The surface in question, on an acetyltransferase from Alphaproteobacteria, comprised a helical face, the loops beside it and a short stretch of strand. The binder set against it was a helical miniprotein of 76 residues, so any residue numbered above 100 here is the target's. All structures and binding outcomes were computed, and none was measured in an assay.

Target sequence: MLRITEPTTPDQVEAVRRLCWDYRDFLLTLDAHSQKIVRTFYPHEKYARMLSSIETEHSPPNGGMRLAVKDDQPVGCGMFHTIAPRVAEIKRVFVADSVRGAGVGFAIMQSLIEQCRERGFDYIRMDTGKPMQTAARLYLSMGFSLRDAYSEIPEIARGHLLFFEMDLRANNSA

Starting binder: MIRNEEKREFIRLVLKFLIKKGDYENEELVEKLIEYLILENYEEYKEGESIEEFRKRLGFDGYKEDIREIIKELKK

Structure prediction before any mutation:
């Protein structure tokens, strides 16, 4: 049975950290360009430091985390934080290879979007790398639209990133 | 170039189908189709090019005018 929950215990938060390491490892299996970006901007020690304080930006009221648990096993995660007034950014959505499929990623994304809507955000933004085509198609199917970059792009990442936005106000019209 | 013309022709074919079904005002569906086509053709995206510039270069921005022309053609 699949459950999407907020990680509230130390063990649950540690599961999120482990999944974020798995996500980094997954990115290192992609094309050479993706690997160069990861090694340049998320070397092991820097990534470990970011993960040690992941709760700082990803807790109520300005952020949140989701942990996907299937048959009592952590199998995926995702999170969001505030990047501007009423604008959230979703980050680090990952599903373990053993359960890779549209159902788990969709459930995590749906929960994050609902949380952003409940918190009163107007927009959700996110980015992903070019090789993440299945994820990009999922985001479009859920109501995200492609847009120009909303942040400064380092030179080595130019042309590699796709940027998305969901207008929560437009999707509430009905 | 030939590939870009084929993509535009595919969009016009979809528009003709929607118009025949009386659903030509379904801009949300057409815009979503265009976004999926952009995604499928991401490798043609030029470095530094905006999404608006990319849509224009592939010929996707003119679909509303295309709708009017198709309606004229179908009325004979």
């Amino acid at each position: 049975m699949l459950r999407i929950t907020e990680p509230t215990t130390p063990d649950q938060v540690e599961a999120v950290r482990r999944l974020c390491w798995d996500y980094r490892d997954f990115l290192l299996t992609l094309d050479a360009h993706s690997q160069k970006i990861v090694r340049t901007f998320y070397p092991h020690e820097k990534y470990a430091r970011m993960l040690s304080s992941i709760e700082t930006e990803h807790s109520p009221p300005n952020g949140g985390m989701r942990l996907a648990v299937k048959d009592d096993q952590p199998v995926g995660c995702g999170m969001f934080h505030t990047i501007a007034p009423r604008v959230a950014e979703i980050k680090r959505v990952f599903v373990a290879d053993s359960v890779r499929g549209a159902g788990v990623g969709f459930a995590i994304m749906q929960s994050l979007i609902e949380q952003c809507r409940e918190r009163g955000f107007d927009y959700i933004r996110m980015d992903t790398g070019k090789p993440m085509q299945t994820a990009a198609r999922l985001y479009l199917s859920m109501g995200f639209s492609l847009r120009d970059a909303y942040s400064e792009i380092p030179e080595i990442a130019r042309g590699h990133l796709l940027f998305f936005e969901m207008d929560l106000r437009a999707n509430n019209s009905a | 170039m030939i590939r870009n013309e084929e993509k535009r022709e595919f969009i016009r074919l979809v528009l003709k189908f929607l118009i025949k079904k009386g659903d030509y005002e379904n801009e949300e569906l057409v815009e979503k189709l265009i976004e999926y086509l952009i995604l499928e053709n991401y490798e043609e995206y030029k470095e530094g090019e905006s999404i608006e510039e990319f849509r224009k270069r592939l010929g996707f921005d003119g679909y509303k005018e295309d709708i009017r022309e198709i309606i004229k053609e179908l009325k004979k």

The starting design, for which no reliable pose was predicted, served as the first incumbent, the best design so far against which each mutant was judged.

The first mutant carried Glu35→Gln in the binder's second helix and Ile51→His in its third, and predicted binding was about unchanged. Neither form settled into a credible pose, so no contacts could be compared. The incumbent stayed.

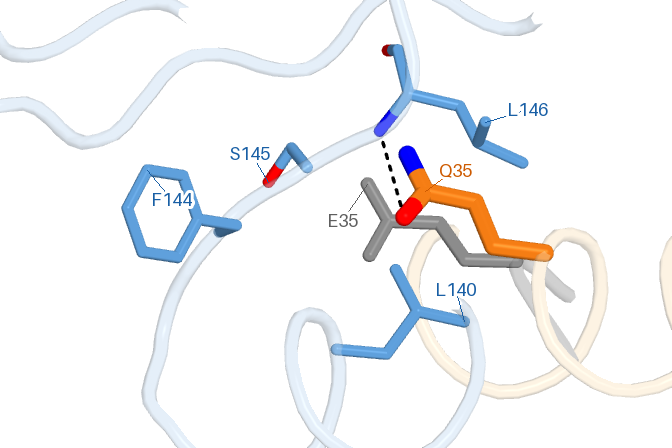
Glu35→Gln beside target Leu140, Phe144, Ser145 and Leu146, with the old side chain gray, the new one orange and the target's residues blue. In every panel, a dashed line is a polar contact in that particular model; the text goes by what most predictions agree on, which may be fewer bonds.

The Leu39→Tyr form, altered in the second helix, was predicted to perform worse than the incumbent. It put a larger, partly polar ring in place of an aliphatic side chain, but with the pose still uncertain the cause could not be traced.

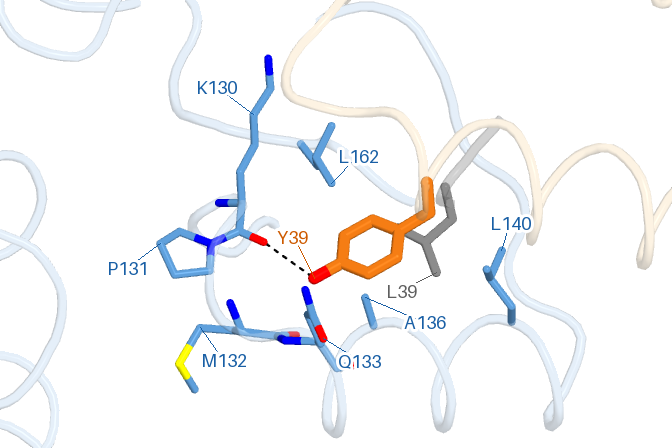
Leu39→Tyr with target Lys130, Gln133, Ala136, Leu140 and Leu162.

Lys32→Met with Leu39→Pro, both in the second helix, reduced predicted binding. Again there was no dependable pose. Proline lacks the amide hydrogen that a helix needs and may have disturbed the fold, although the two edits were not separated.

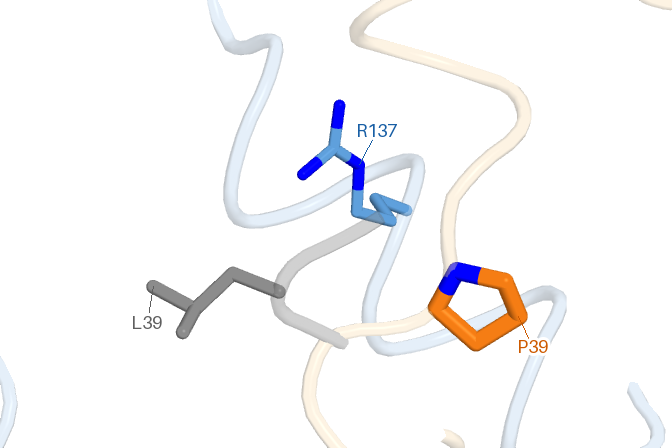
Leu39→Pro near target Arg137, with the old binder laid onto the new pose.

For Asp23→Asn, Tyr24→Phe and Glu25→Thr, in the loop between the first two helices, the computed outcome was a gain, and this mutant became the incumbent. A pose could now be read, yet Asn23 only grazed the target's Asn172, and Phe24 and Thr25 made no lasting contact. Shedding two negative charges and a hydroxyl may have helped, but the contacts did not explain the gain.

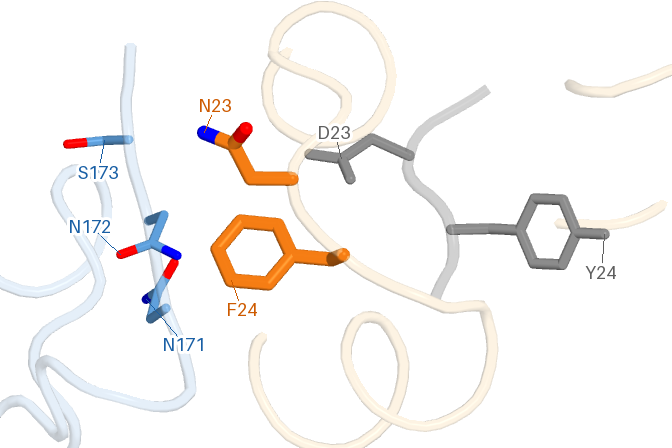
Tyr24→Phe and Asp23→Asn near target Asn171, Asn172 and Ser173, with the old binder laid onto the new pose.

Following Phe10→Leu in the first helix and Glu35→Asp, the modelled complex was less stable. Position 10 lost a faint touch on the target's Arg137. The shorter Asp35 kept the hydrogen bond to the Leu146 backbone and the packing on Leu140, but leaned on Leu146 instead of Ser145. Binder Phe17 and Tyr36 also lost their hold on Ser141. Either edit could have been responsible, and neither was kept.

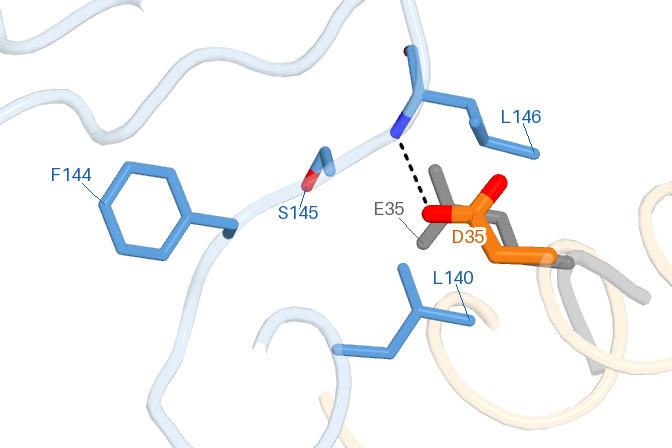
Glu35→Asp with target Leu140, Phe144, Ser145 and Leu146.

With Tyr42→Asp, in the second helix, predicted binding weakened sharply. The tyrosine had rested against the target's Lys130 and Gln133, and without it the binder had no reliable pose. A nearby lysine might seem to invite an acid, but the position evidently needed the broad packing surface of a ring more than a charge.

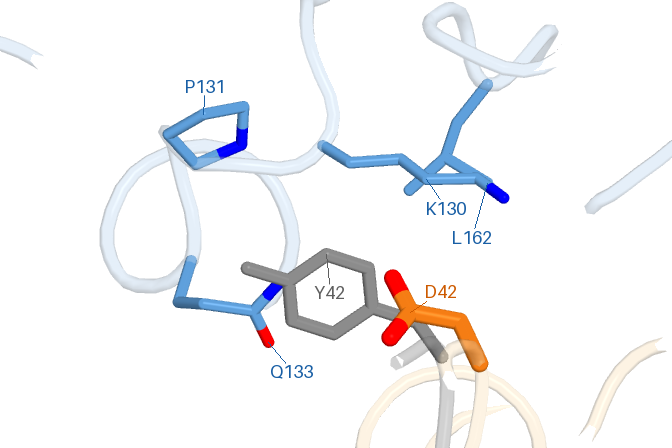
Tyr42→Asp with target Lys130, Pro131, Gln133 and Leu162.

The Lys32→Gln form performed better in the prediction and replaced the incumbent. Lysine had packed on the target's Leu140 and hydrogen-bonded to the Phe144 backbone, whereas glutamine bonded to the backbone of both. An amide can donate and accept hydrogen bonds, which probably suited this exposed main chain and outweighed the loss of binder Leu39's contact with Gln133.

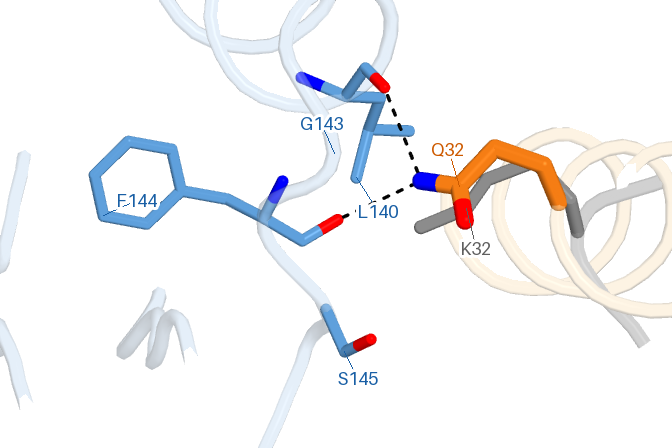
Lys32→Gln with target Leu140, Gly143, Phe144 and Ser145.

Glu28→Gln with Glu35→Gln, both in the second helix, enhanced predicted binding, and both were carried forward. Position 28, previously out of contact, now brushed the target's Ala170. Gln35 reproduced the glutamate's packing on Leu140 and Ser145 and its bond to the Leu146 backbone, while binder Gln32 settled against Gly143. Neutral amides may be cheaper to bury than carboxylates, though the credit could not be divided.

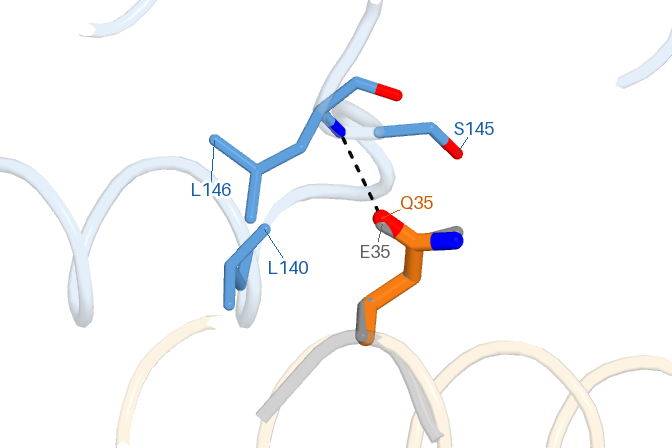
Glu35→Gln with target Leu140, Ser145 and Leu146.

The computed outcome for Phe17→Tyr in the first helix with Glu40→Ala in the second was a draw, and the incumbent stood. Tyrosine lay on the target's Ser141 as phenylalanine had. Alanine gave up a salt bridge to Arg137, and binder Gln32 slipped off Gly143. The bridge therefore seemed dispensable, unless the tyrosine had compensated for it.

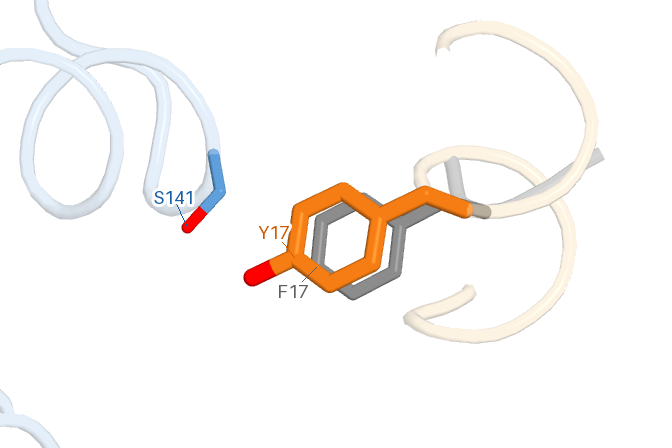
Phe17→Tyr beside target Ser141.

After Phe24→Leu, the modelled complex was far less stable. In the incumbent, this loop phenylalanine had come to lie on the target's Gly143. Leucine made no steady contact, and binder Gln32 left Gly143 too, while a new bond from Lys21 to the Ser141 backbone did not make up the loss. Glycine leaves the main chain bare, and a flat ring presumably covered it better than a branched side chain.

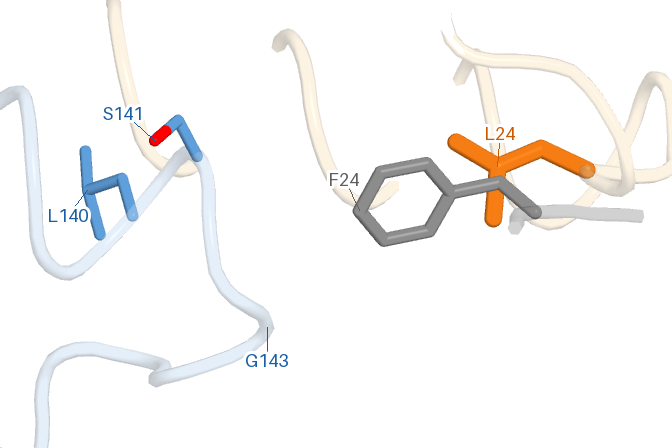
Phe24→Leu with target Leu140, Ser141 and Gly143.

Leu39→Ile also greatly weakened predicted binding. Leucine had packed on the target's Ala136, Arg137 and Leu140, and isoleucine exchanged Arg137 for Leu146 and Phe164. Binder Gln35 gained packing on Leu146, but Phe24 and Gln32 came away from Gly143, and Ile51 from Arg147. Branching closer to the backbone apparently shifted the whole helix, so matching leucine's size and hydrophobicity was not enough.

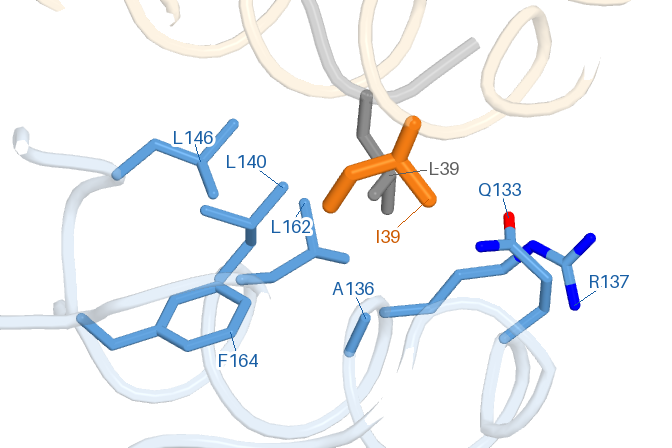
Leu39→Ile with target Ala136, Arg137, Leu140, Leu146 and Phe164.

The form bearing Gln32→Lys and Tyr42→Phe was predicted to perform far worse than the incumbent. Lysine kept the bond to the target's Phe144 backbone but lost the one to Leu140 and the contact with Gly143. Binder Phe24 also left Gly143, while Leu39 picked up Gln133 and Leu162. Phe42 packed on Lys130 and Leu162 just as tyrosine had. The earlier single edit at 32 cast suspicion on the lysine, though the missing hydroxyl may have contributed.

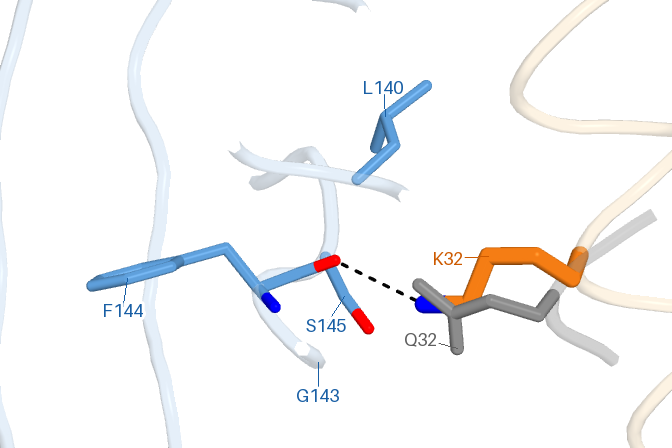
Gln32→Lys with target Leu140, Gly143, Phe144 and Ser145.

Tyr45→Lys with Glu47→Asp, in the loop after the second helix, enhanced predicted binding and gave a new incumbent. Tyr45 had skimmed the target's Asp148, and Glu47 had packed and formed a salt bridge with Arg158. Neither replacement held any steady contact, so the interface offered no explanation for the gain.

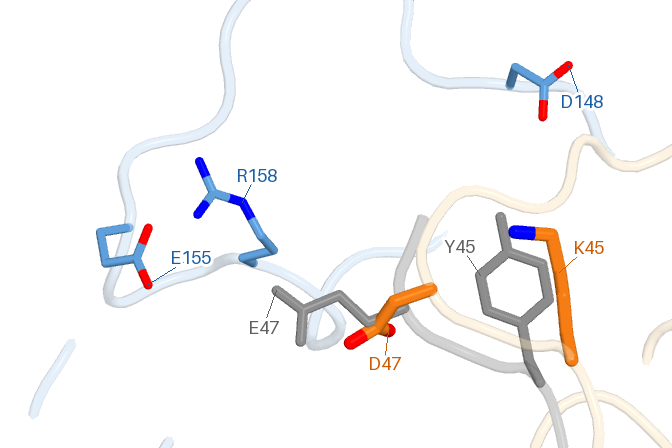
Glu47→Asp and Tyr45→Lys near target Asp148, Glu155 and Arg158.

For Lys21→Asn, in the first helix, the predicted outcome was neither gain nor loss, and lysine was retained. It had only glanced off the target's Phe106 and Ser141, and asparagine made no lasting contact. Such marginal touches appeared to be worth little.

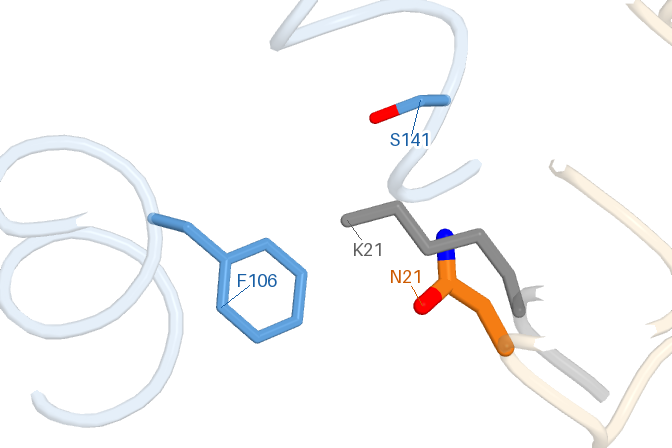
Lys21→Asn with target Phe106 and Ser141.

Following Phe17→Leu and Leu18→Val, the modelled complex was less stable. Both first-helix residues had packed on the target's Ser141, but Leu17 no longer held it and Val18 scarcely reached it. Binder Phe24 gained a contact with Met142, yet the smaller pair probably left Ser141 too poorly covered. Both edits were dropped.

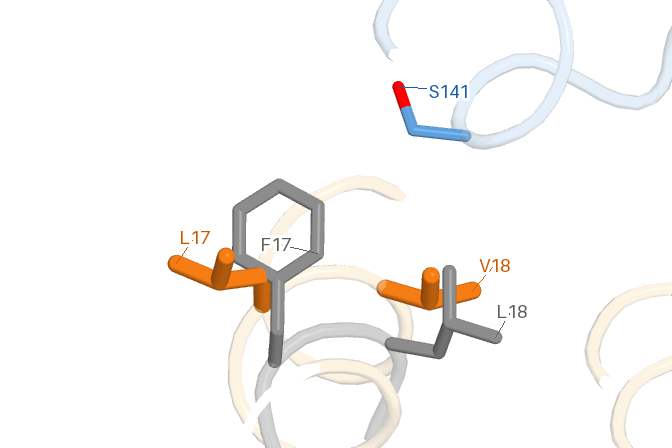
Leu18→Val and Phe17→Leu beside target Ser141.

When Lys21→Asn was paired with Leu58→Gln in the third helix, predicted binding was essentially unchanged, as was the incumbent. Position 21 again gave up its slight contacts with the target's Phe106 and Ser141, and position 58 stayed clear of the target in both forms.

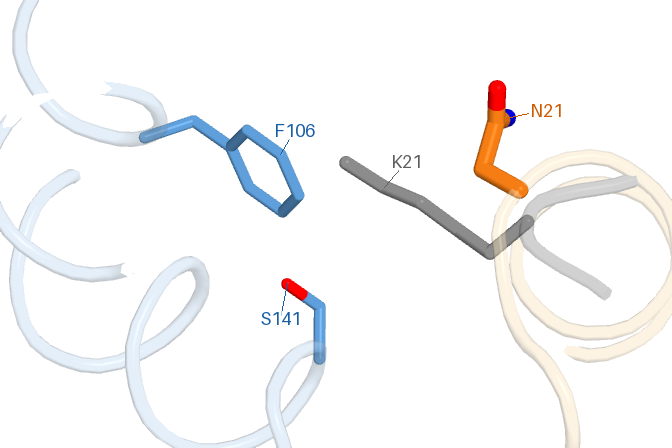
Lys21→Asn, from the double mutant, with target Phe106 and Ser141.

The Gln28→Arg and Gln32→Ser form performed far worse in the prediction. Where Gln28 had brushed the target's Ala170 and Asn171, arginine packed on Gly143 and bonded to its backbone and to Ser145. Serine, however, barely reached Leu140 and lost the glutamine's backbone bonds and Gly143 packing, and binder Tyr36 lost its bond to Ser141. Shortening residue 32 was a plausible cause, although an intruding arginine could not be excluded.

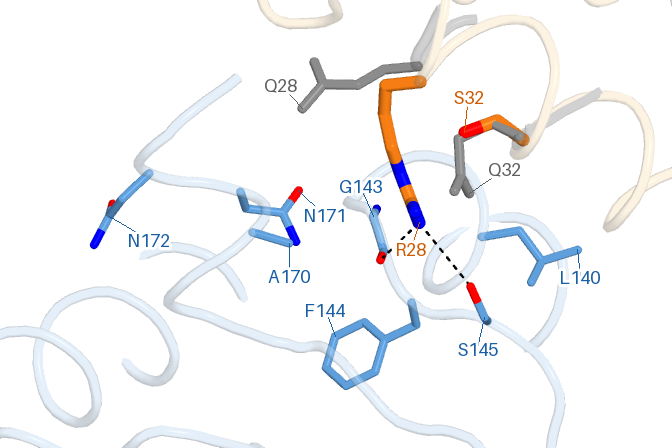
Gln28→Arg and Gln32→Ser with target Leu140, Gly143, Phe144, Ser145, Ala170 and Asn171.

The best design overall was thus the incumbent carrying Asp23→Asn, Tyr24→Phe, Glu25→Thr, Glu28→Gln, Lys32→Gln, Glu35→Gln, Tyr45→Lys and Glu47→Asp. It was predicted to bind far better than the start, with a confidently modelled interface.

Final binder: MIRNEEKREFIRLVLKFLIKKGNFTNEQLVEQLIQYLILENYEEKKDGESIEEFRKRLGFDGYKEDIREIIKELKK

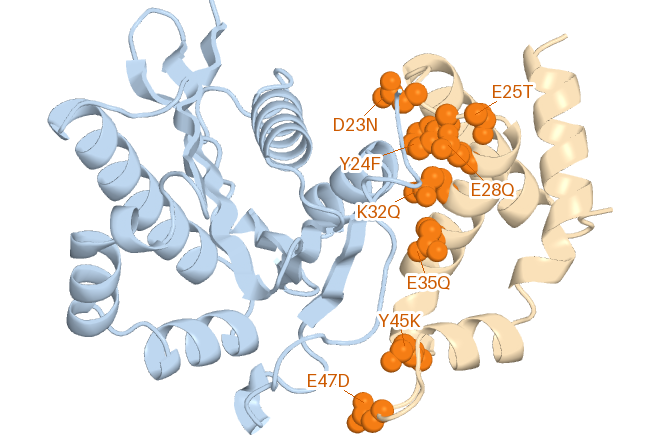
The whole final complex, with the target pale blue, the binder pale orange and the side chains that differ from the start as orange spheres.

On this target, the predictions favored a binder whose second helix combined close packing with hydrogen bonds to exposed main chain. They favored glutamine at 32, bonding to the backbone of target Leu140 and Phe144, and leucine at 39, fitted against Ala136, Arg137, Leu140 and Leu146. Aromatic rings were preferred at 24, over Gly143, and at 42, against Lys130 and Leu162, along with bulky residues at 17 and 18 over Ser141. Binder Gln35 bonded to the Leu146 backbone and Tyr36 to that of Arg137 and Ser141, while Ile38 and Ile51 packed around Leu146, though none of these was tested alone.

Salt bridges counted for less than might be expected: those from binder positions 40 and 47 were lost in double mutants without predicted harm, and the one from Glu43 to target Lys130 went untested. The changes to avoid were leucine at 24, aspartate at 42, lysine or probably a short side chain at 32, smaller residues at 17 and 18 together, and replacement of Leu39, even by its isomer.